The starting design is a nanobody aimed at an acyl-CoA thioesterase from an Ignavibacteriota bacterium, and it sits mostly against the enzyme's strands. Everything here is computed, so each structure is a model and each change in binding a prediction rather than a measurement.

Target sequence: MYSVEYKVMFSDTDPGGIMFFANYFKIAHFAYEQFFASFNLKKNYFQNDEFVIPIINSNGDFKAPVKFGDTIICGVFVEKIGTTSFTLNYELLVNDRIAAEIKTTHVFVKKSDFKKAELPEDLKECLKQHSI

Starting nanobody: QVQLQESGGGLVQAGGSLRLSCAASGTDIDSHRMGWYRQAPGKEREFVATISGSGGKYYADSVKGRFTISRDNAKNTVYLQMNSLKPEDTAVYYCAVATFTPNSNYPRAAYWGQGTQVTVSS

The predicted pose of the binder on its target:
């Protein structure tokens, strides 16, 4: 399991002073980018000529309000590894309580024709190590 | 203040079963990721099982298929059903409120219970 810290900024909140829901997805995606960076793989799967990893589905469950000045600890969990896809679960904690749960489903795709491709073995092995 | 009290440990023959309970007070368990850890004599505390706020369950490889984590939010209690017990499962078992260490690949606890002894005789 991998995790990152994020300090809630004024610009993340709505007029009522609580986190605007869409920013939970932005924070989760930040955690995802850091998670992949932690693999120390030779290939940069976010920026290369051959492949792209689009998100094809996302879900959010918002369990408690998050306010300006709160510190989020976002844990990243690998829920599922398919042949061409993987699903990540994100738990966003404030003061050790779950404030939100986010899920994203990612598909490995060739840039040349936008068709699904098998997950590379190096990426798949890193994902397996974080499934528990 | 958060308090966790484990129960249900004891002596059992190899191949037997035990059910551990963890009663929580000072917080609602559905607001947390809950977990079980264990510590054998002379060894480091190791992860056993965890359950998310949404009910997603994860297990250490050594217990997968034999142990089941569950919770009852109405009773504010987390359970560990341990089947097909082996002498290697002998340890003090701890209930925990999980948290995360930024830039770390291992779970850790915000709060620990006092532990309950499980002894599996051969």
């Amino acid at each position: 399991m991998y995790s990152v810290e994020y300090k809630v900024m004024f610009s993340d909140t709505d007029p009522g002073g609580i986190m605007f829901f869409a920013n939970y997805f932005k924070i989760a995606h930040f955690a995802y980018e850091q998670f992949f960076a932690s693999f120390n793989l030779k290939k940069n799967y976010f920026q290369n000529d051959e492949f792209v990893i689009p998100i094809i589905n996302s879900n959010g469950d918002f369990k408690a309000p998050v306010k300006f000045g709160d510190t989020i600890i976002c844990g990243v969990f690998v829920e599922k590894i398919g042949t061409t896809s993987f699903t990540l679960n994100y738990e966003l904690l404030v003061n050790d309580r779950i404030a939100a749960e986010i899920k994203t489903t990612h598909v490995f795709v060739k840039k040349s024709d936008f068709k699904k491709a098998e997950l590379p073995e190096d990426l798949k092995e890193c994902l397996k190590q974080h499934s528990i | 203040q958060v308090q966790l009290q484990e129960s249900g440990g004891g002596l059992v023959q190899a191949g037997g079963s035990l059910r551990l309970s963890c009663a929580a007070s000072g917080t609602d368990i559905d607001s947390h990721r809950m977990g079980w850890y264990r510590q054998a004599p002379g060894k480091e505390r190791e992860f056993v099982a965890t359950i998310s706020g949404s009910g997603g369950k994860y297990y250490a490889d050594s217990v997968k298929g034999r142990f089941t984590i569950s919770r009852d939010n109405a009773k504010n209690t987390v359970y560990l059903q341990m089947n097909s017990l082996k002498p290697e499962d002998t340890a003090v078992y701890y209930c925990a409120v999980a948290t995360f260490t930024p830039n770390s690949n291992y779970p850790r606890a915000a709060y620990w219970g006092q532990g309950t002894q499980v002894t599996v005789s051969s």

Numbering runs straight along each chain, with no antibody scheme. The binder's CDR1 lies against target residues D96, R97 and I98 and forms a salt bridge to E91. CDR2 reaches the target's K63 and E101, while CDR3 runs along its N-terminal strand and rests a phenylalanine near F77 and L93.

The first trial is G56->L, replacing a CDR2 glycine that has no steady contact with the target. With the swap in place, predicted binding rises. The leucine packs against target E79 and N89, probably covering surface that glycine cannot reach, and the backbone of binder G53 gains a hydrogen bond to E91. L56 is carried forward.

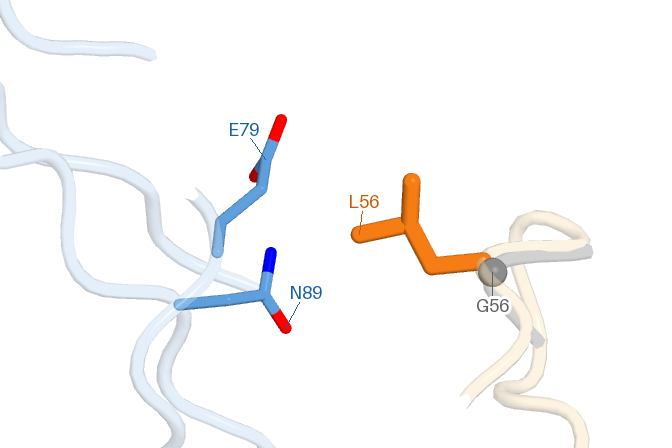
G56->L beside target E79 and N89, with the old side chain in gray, the new one in orange and target residues in blue. The close-ups each come from a single predicted structure, whose polar contacts are dashed; the discussion ignores those that don't recur across predictions.

Next is F100->L in CDR3, where the ring lies across target M1, S3, I73, C74, G75, F77, E91 and L93. The leucine form is predicted to grip about as tightly as the best design so far. It still packs on S3, F77 and L93, while binder H32 and V97 pick up contact with D96 and some hydrogen bonds elsewhere disappear. A smaller hydrophobic group may cover the essential part of the patch. F100 stays.

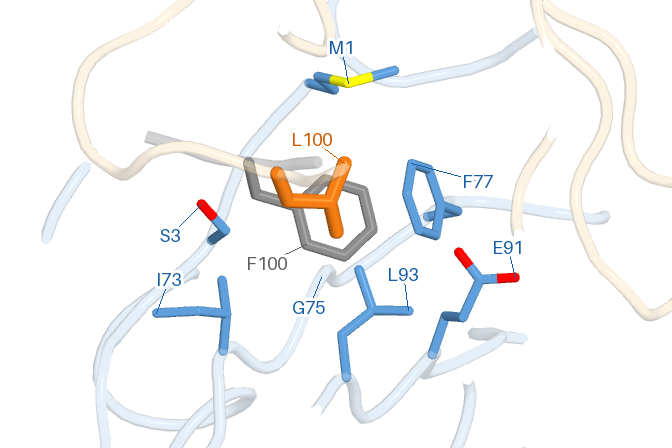
F100->L among target M1, S3, I73, G75, F77, E91 and L93.

Then comes H32->Y + P107->F. The CDR1 histidine packs on target R97 and hydrogen-bonds to the D96 backbone, while the CDR3 proline only grazes M1. Against the target, the pair makes for a better binder in the model. Y32 packs on D96 and R97 and hydrogen-bonds to R97, and F107 lies on M1 and F77. The added packing plausibly outweighs the hydrogen bonds lost at binder T27 and T99, though neither swap can be credited alone. Both are kept.

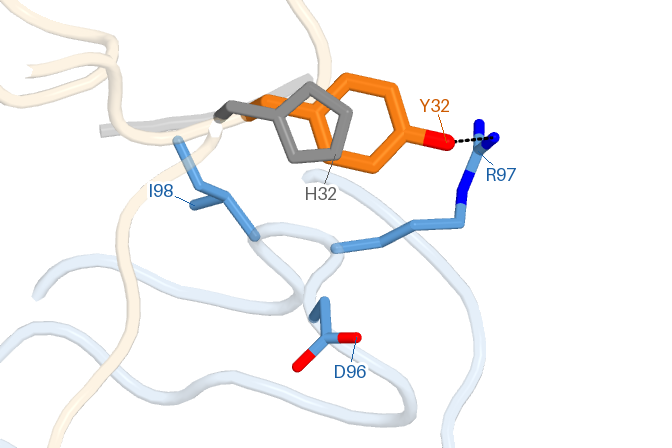
H32->Y next to target D96, R97 and I98.

In S54->G + T101->V, the CDR2 serine starts out bonded to target E101 through both backbone and side chain, and the CDR3 threonine has a backbone hydrogen bond to S3. The combination likely disfavors complex formation. Both backbone bonds survive, but the serine's side-chain bond is gone. That loss is a reasonable suspect, though the paired swap leaves it unproven. Neither is kept.

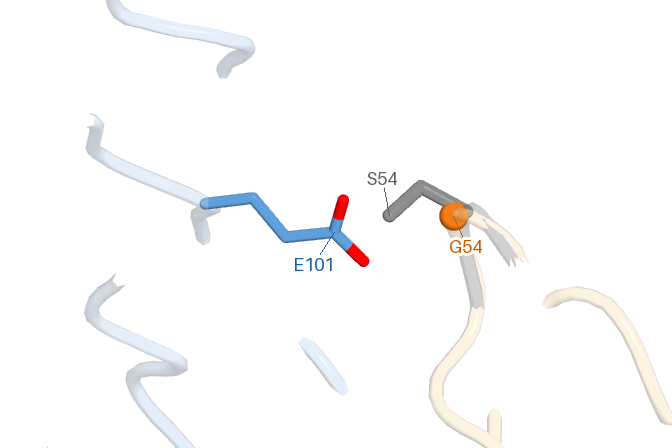
S54->G beside target E101.

Y32->R + S104->N changes the tyrosine lying on target D96 and R97, along with a CDR3 serine whose backbone pairs with that of S3. Predicted affinity worsens sharply. N104 keeps the backbone pairing, and R32 bonds to the D96 backbone, but it also sets a positive charge close to R97. Repulsion may contribute, though the asparagine cannot be cleared. The pair is dropped.

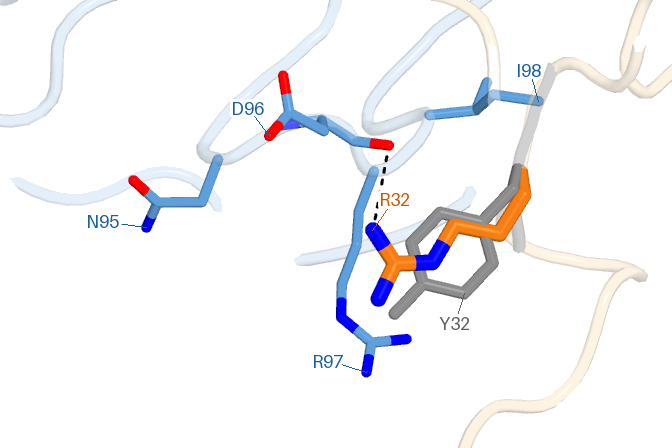
Y32->R near target N95, D96, R97 and I98.

S31->D alters a CDR1 serine that hydrogen-bonds to target R97 and pairs backbone to backbone with I98. With aspartate in place, predicted binding stays about level. D31 keeps the pairing, packs on R97 and forms a salt bridge with it. Charges pay a price for shedding water, which may cancel the bridge's advantage. The best design so far is unchanged.

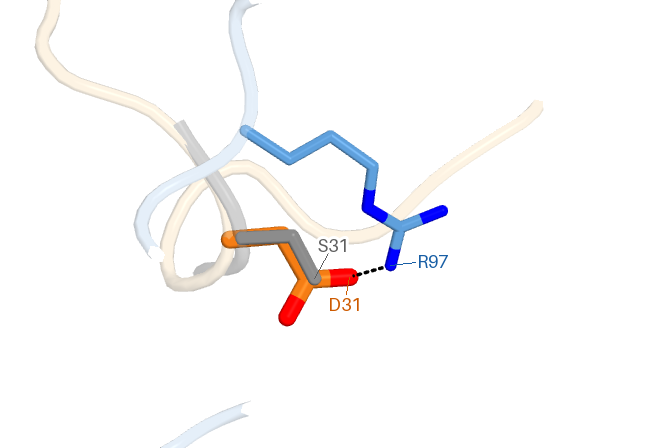
S31->D facing target R97.

A98->I + N105->M involves two CDR3 residues, an alanine that just brushes target L93 and an asparagine hydrogen-bonded to H130. This form is expected to hold the target about as tightly. I98 still only brushes L93, and M105 trades the hydrogen bond for light contact with M1, Y2 and H130. The extra bulk seems to find little to pack against, and neither swap is adopted.

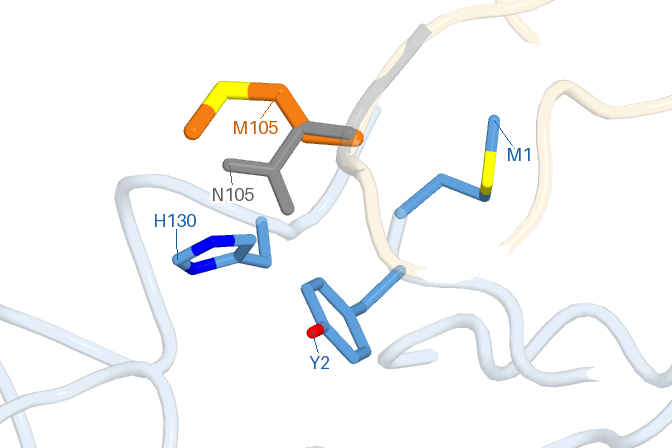
N105->M near target M1, Y2 and H130.

N103->G removes the side chain from a CDR3 residue whose backbone pairs with target S3. The model makes this a much worse binder. G103 hardly meets S3, and its binder neighbors let go too: P102 from E5, S104 from S3 and N105 from H130. Glycine's flexibility may unsettle the whole stretch that lines up with the target strand. N103 remains.

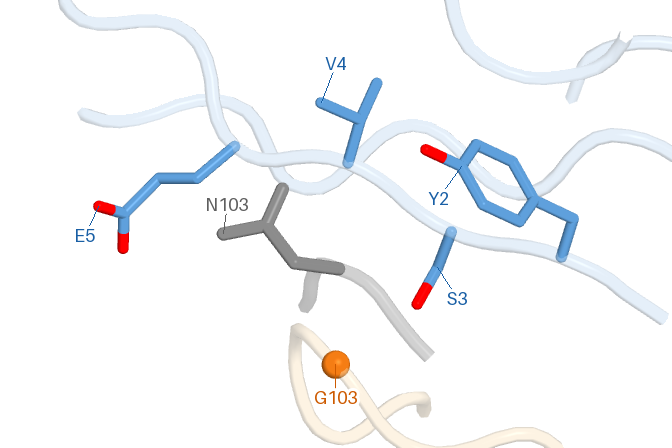
N103->G alongside target Y2, S3, V4 and E5.

Y32->V + S52->N replaces the tyrosine on target D96 and R97 and a CDR2 serine in faint contact with E91 and E101. Together they are predicted to disfavor complex formation. N52 hydrogen-bonds to both glutamates, but V32 keeps only the packing on R97. The new bonds may not repay the loss of the ring, or may carry a cost of their own. Both swaps are set aside.

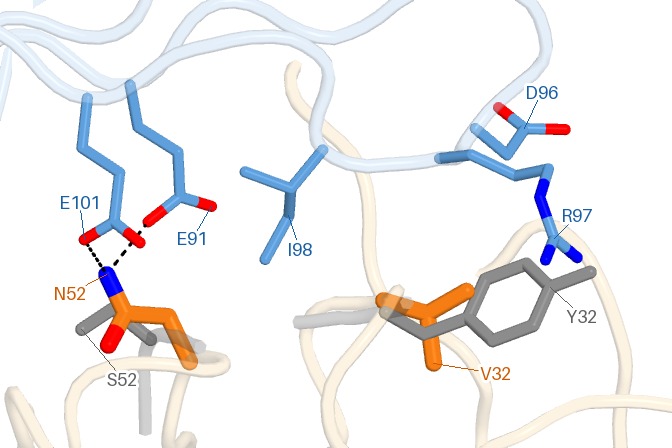
Y32->V + S52->N with target E91, D96, R97, I98 and E101.

The next trial is S31->D + R33->L + A98->V + T101->V. Going in, binder S31 bonds to target R97 and I98, R33 packs on F77 and E91 and salt-bridges to the latter, A98 grazes L93, and T101 holds S3 by its backbone. Computed affinity improves. D31 salt-bridges to R97, L33 packs on E91 and L93, and V98 and V101 keep their predecessors' contacts. Binder S52 now hydrogen-bonds to E91, and T99 to D96. Leucine may suit this partly hydrophobic spot, with S52 taking over as the glutamate's polar partner, but no single swap can claim the gain. All four go forward.

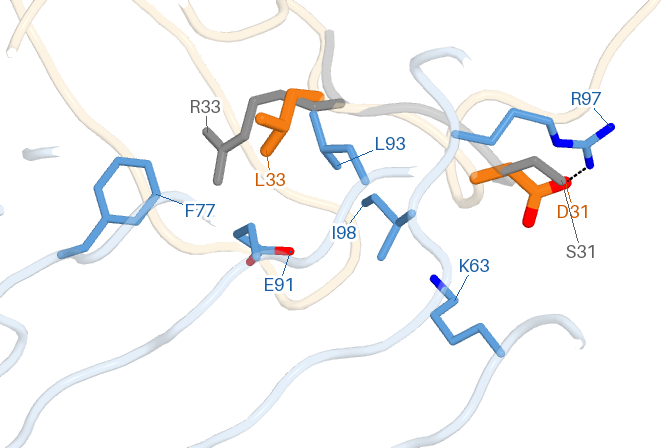
S31->D + R33->L with target K63, F77, E91, L93, R97 and I98.

L33->D changes the leucine now resting on target E91 and L93. With it in place, predicted binding falls steeply. The model cannot place this variant reliably, so its contacts are unknown. A carboxylate would presumably repel E91 and sit poorly against L93, whereas arginine and leucine each offer something to this spot. L33 stays.

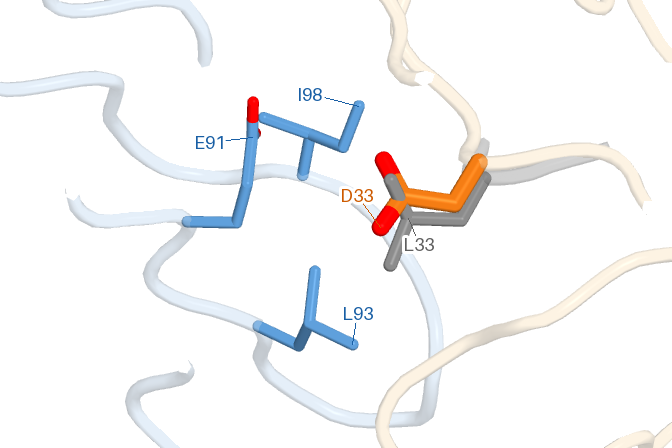
L33->D, laid onto the earlier design's pose, near target E91, L93 and I98.

In Y32->F + S52->T + G53->I + V101->I, the outgoing tyrosine packs on target D96 and R97, the serine bonds to E91, the glycine skims K63, I98 and E101, and the valine's backbone holds S3. This form is predicted to grip less tightly. F32 and I101 preserve the old contacts, T52 keeps the E91 bond and reaches F77, and I53 packs on E91 and I98. However, binder L33 loses E91, L56 loses N89 and S54 loses its backbone bond to E101. Added bulk may be shifting CDR2, though the cause is not isolated. None is kept.

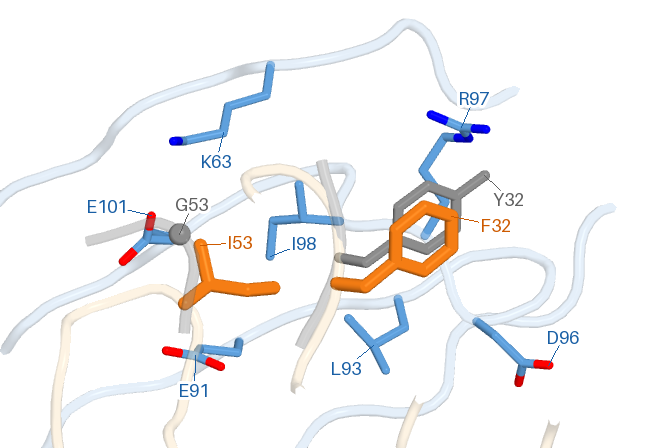
G53->I + Y32->F with target K63, E91, L93, D96, R97, I98 and E101.

Y32->K swaps only the tyrosine that covers target D96 and R97. It makes for a worse binder in the prediction. Lysine still packs on R97 but loses D96 and brings like charges together, as arginine did. Both repulsion and the missing ring could matter, and Y32 is retained.

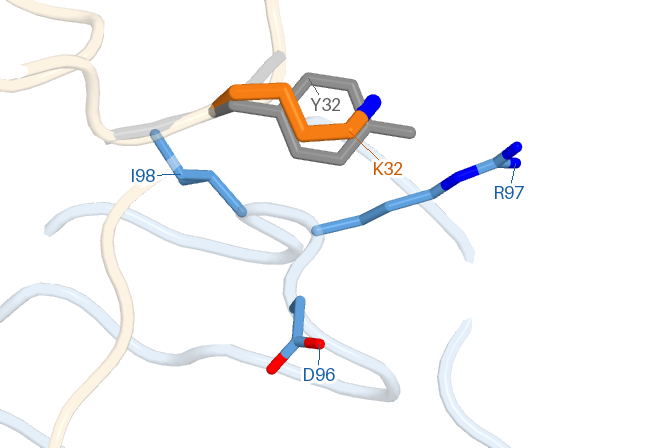
Y32->K beside target D96, R97 and I98.

S52->W + F100->V + V101->L + A110->E replaces the serine bonded to target E91, the ring spread over the F77 and L93 patch, the valine holding S3 and a CDR3 alanine packed on D96. The set likely disfavors complex formation strongly. No trustworthy pose emerges, so explanations are guesses: tryptophan could crowd E91, valine could underfill the patch, and glutamate could repel D96. All are discarded.

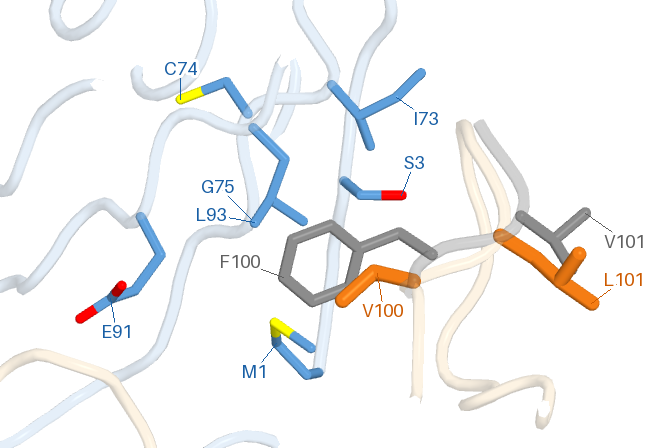
F100->V + V101->L among target M1, S3, I73, C74, G75, E91 and L93.

S104->I changes the CDR3 serine that pairs backbone to backbone with target S3. Predicted affinity drops a long way. The isoleucine scarcely touches S3, and binder N105 now packs on M1. Asparagine kept the pairing here, so isoleucine's branched, hydrophobic shape may be what disrupts it. S104 stays.

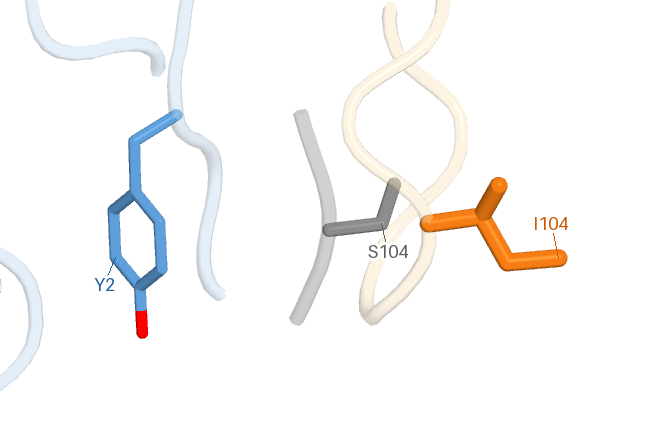
S104->I next to target Y2.

The best design overall carries S31->D + H32->Y + R33->L + G56->L + A98->V + T101->V + P107->F. It is predicted to bind far better than the start, with a confidently modelled interface.

Final nanobody: QVQLQESGGGLVQAGGSLRLSCAASGTDIDDYLMGWYRQAPGKEREFVATISGSGLKYYADSVKGRFTISRDNAKNTVYLQMNSLKPEDTAVYYCAVVTFVPNSNYFRAAYWGQGTQVTVSS

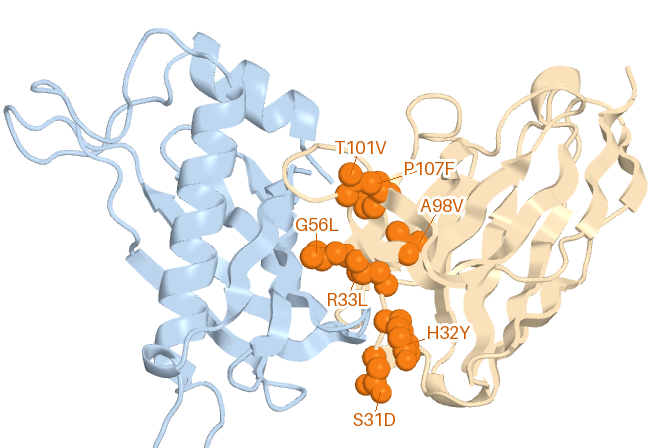
The final complex, with the target in pale blue, the binder in pale orange and side chains that differ from the start as orange spheres.

The predictions favor a binder whose CDR3 backbone stays bonded to target S3 through positions 101, 103 and 104, with asparagine at 103 and serine at 104. They also favor hydrophobic cover: phenylalanine or leucine at binder position 100 over target F77 and L93, and leucine at 56 against E79 and N89. Leucine at 33 on E91 and L93 and phenylalanine at 107 on M1 and F77 fit this picture, though each arrived with other swaps.

Around target D96 and R97, the preferred design has tyrosine at binder position 32, and either serine or aspartate serves at 31. Small serines at 52 and 54 supply hydrogen bonds to target E91 and E101. The models argue against positive charge at 32, negative charge at 33, glycine at 103, isoleucine at 104 and, more tentatively, extra bulk at 52 and 53.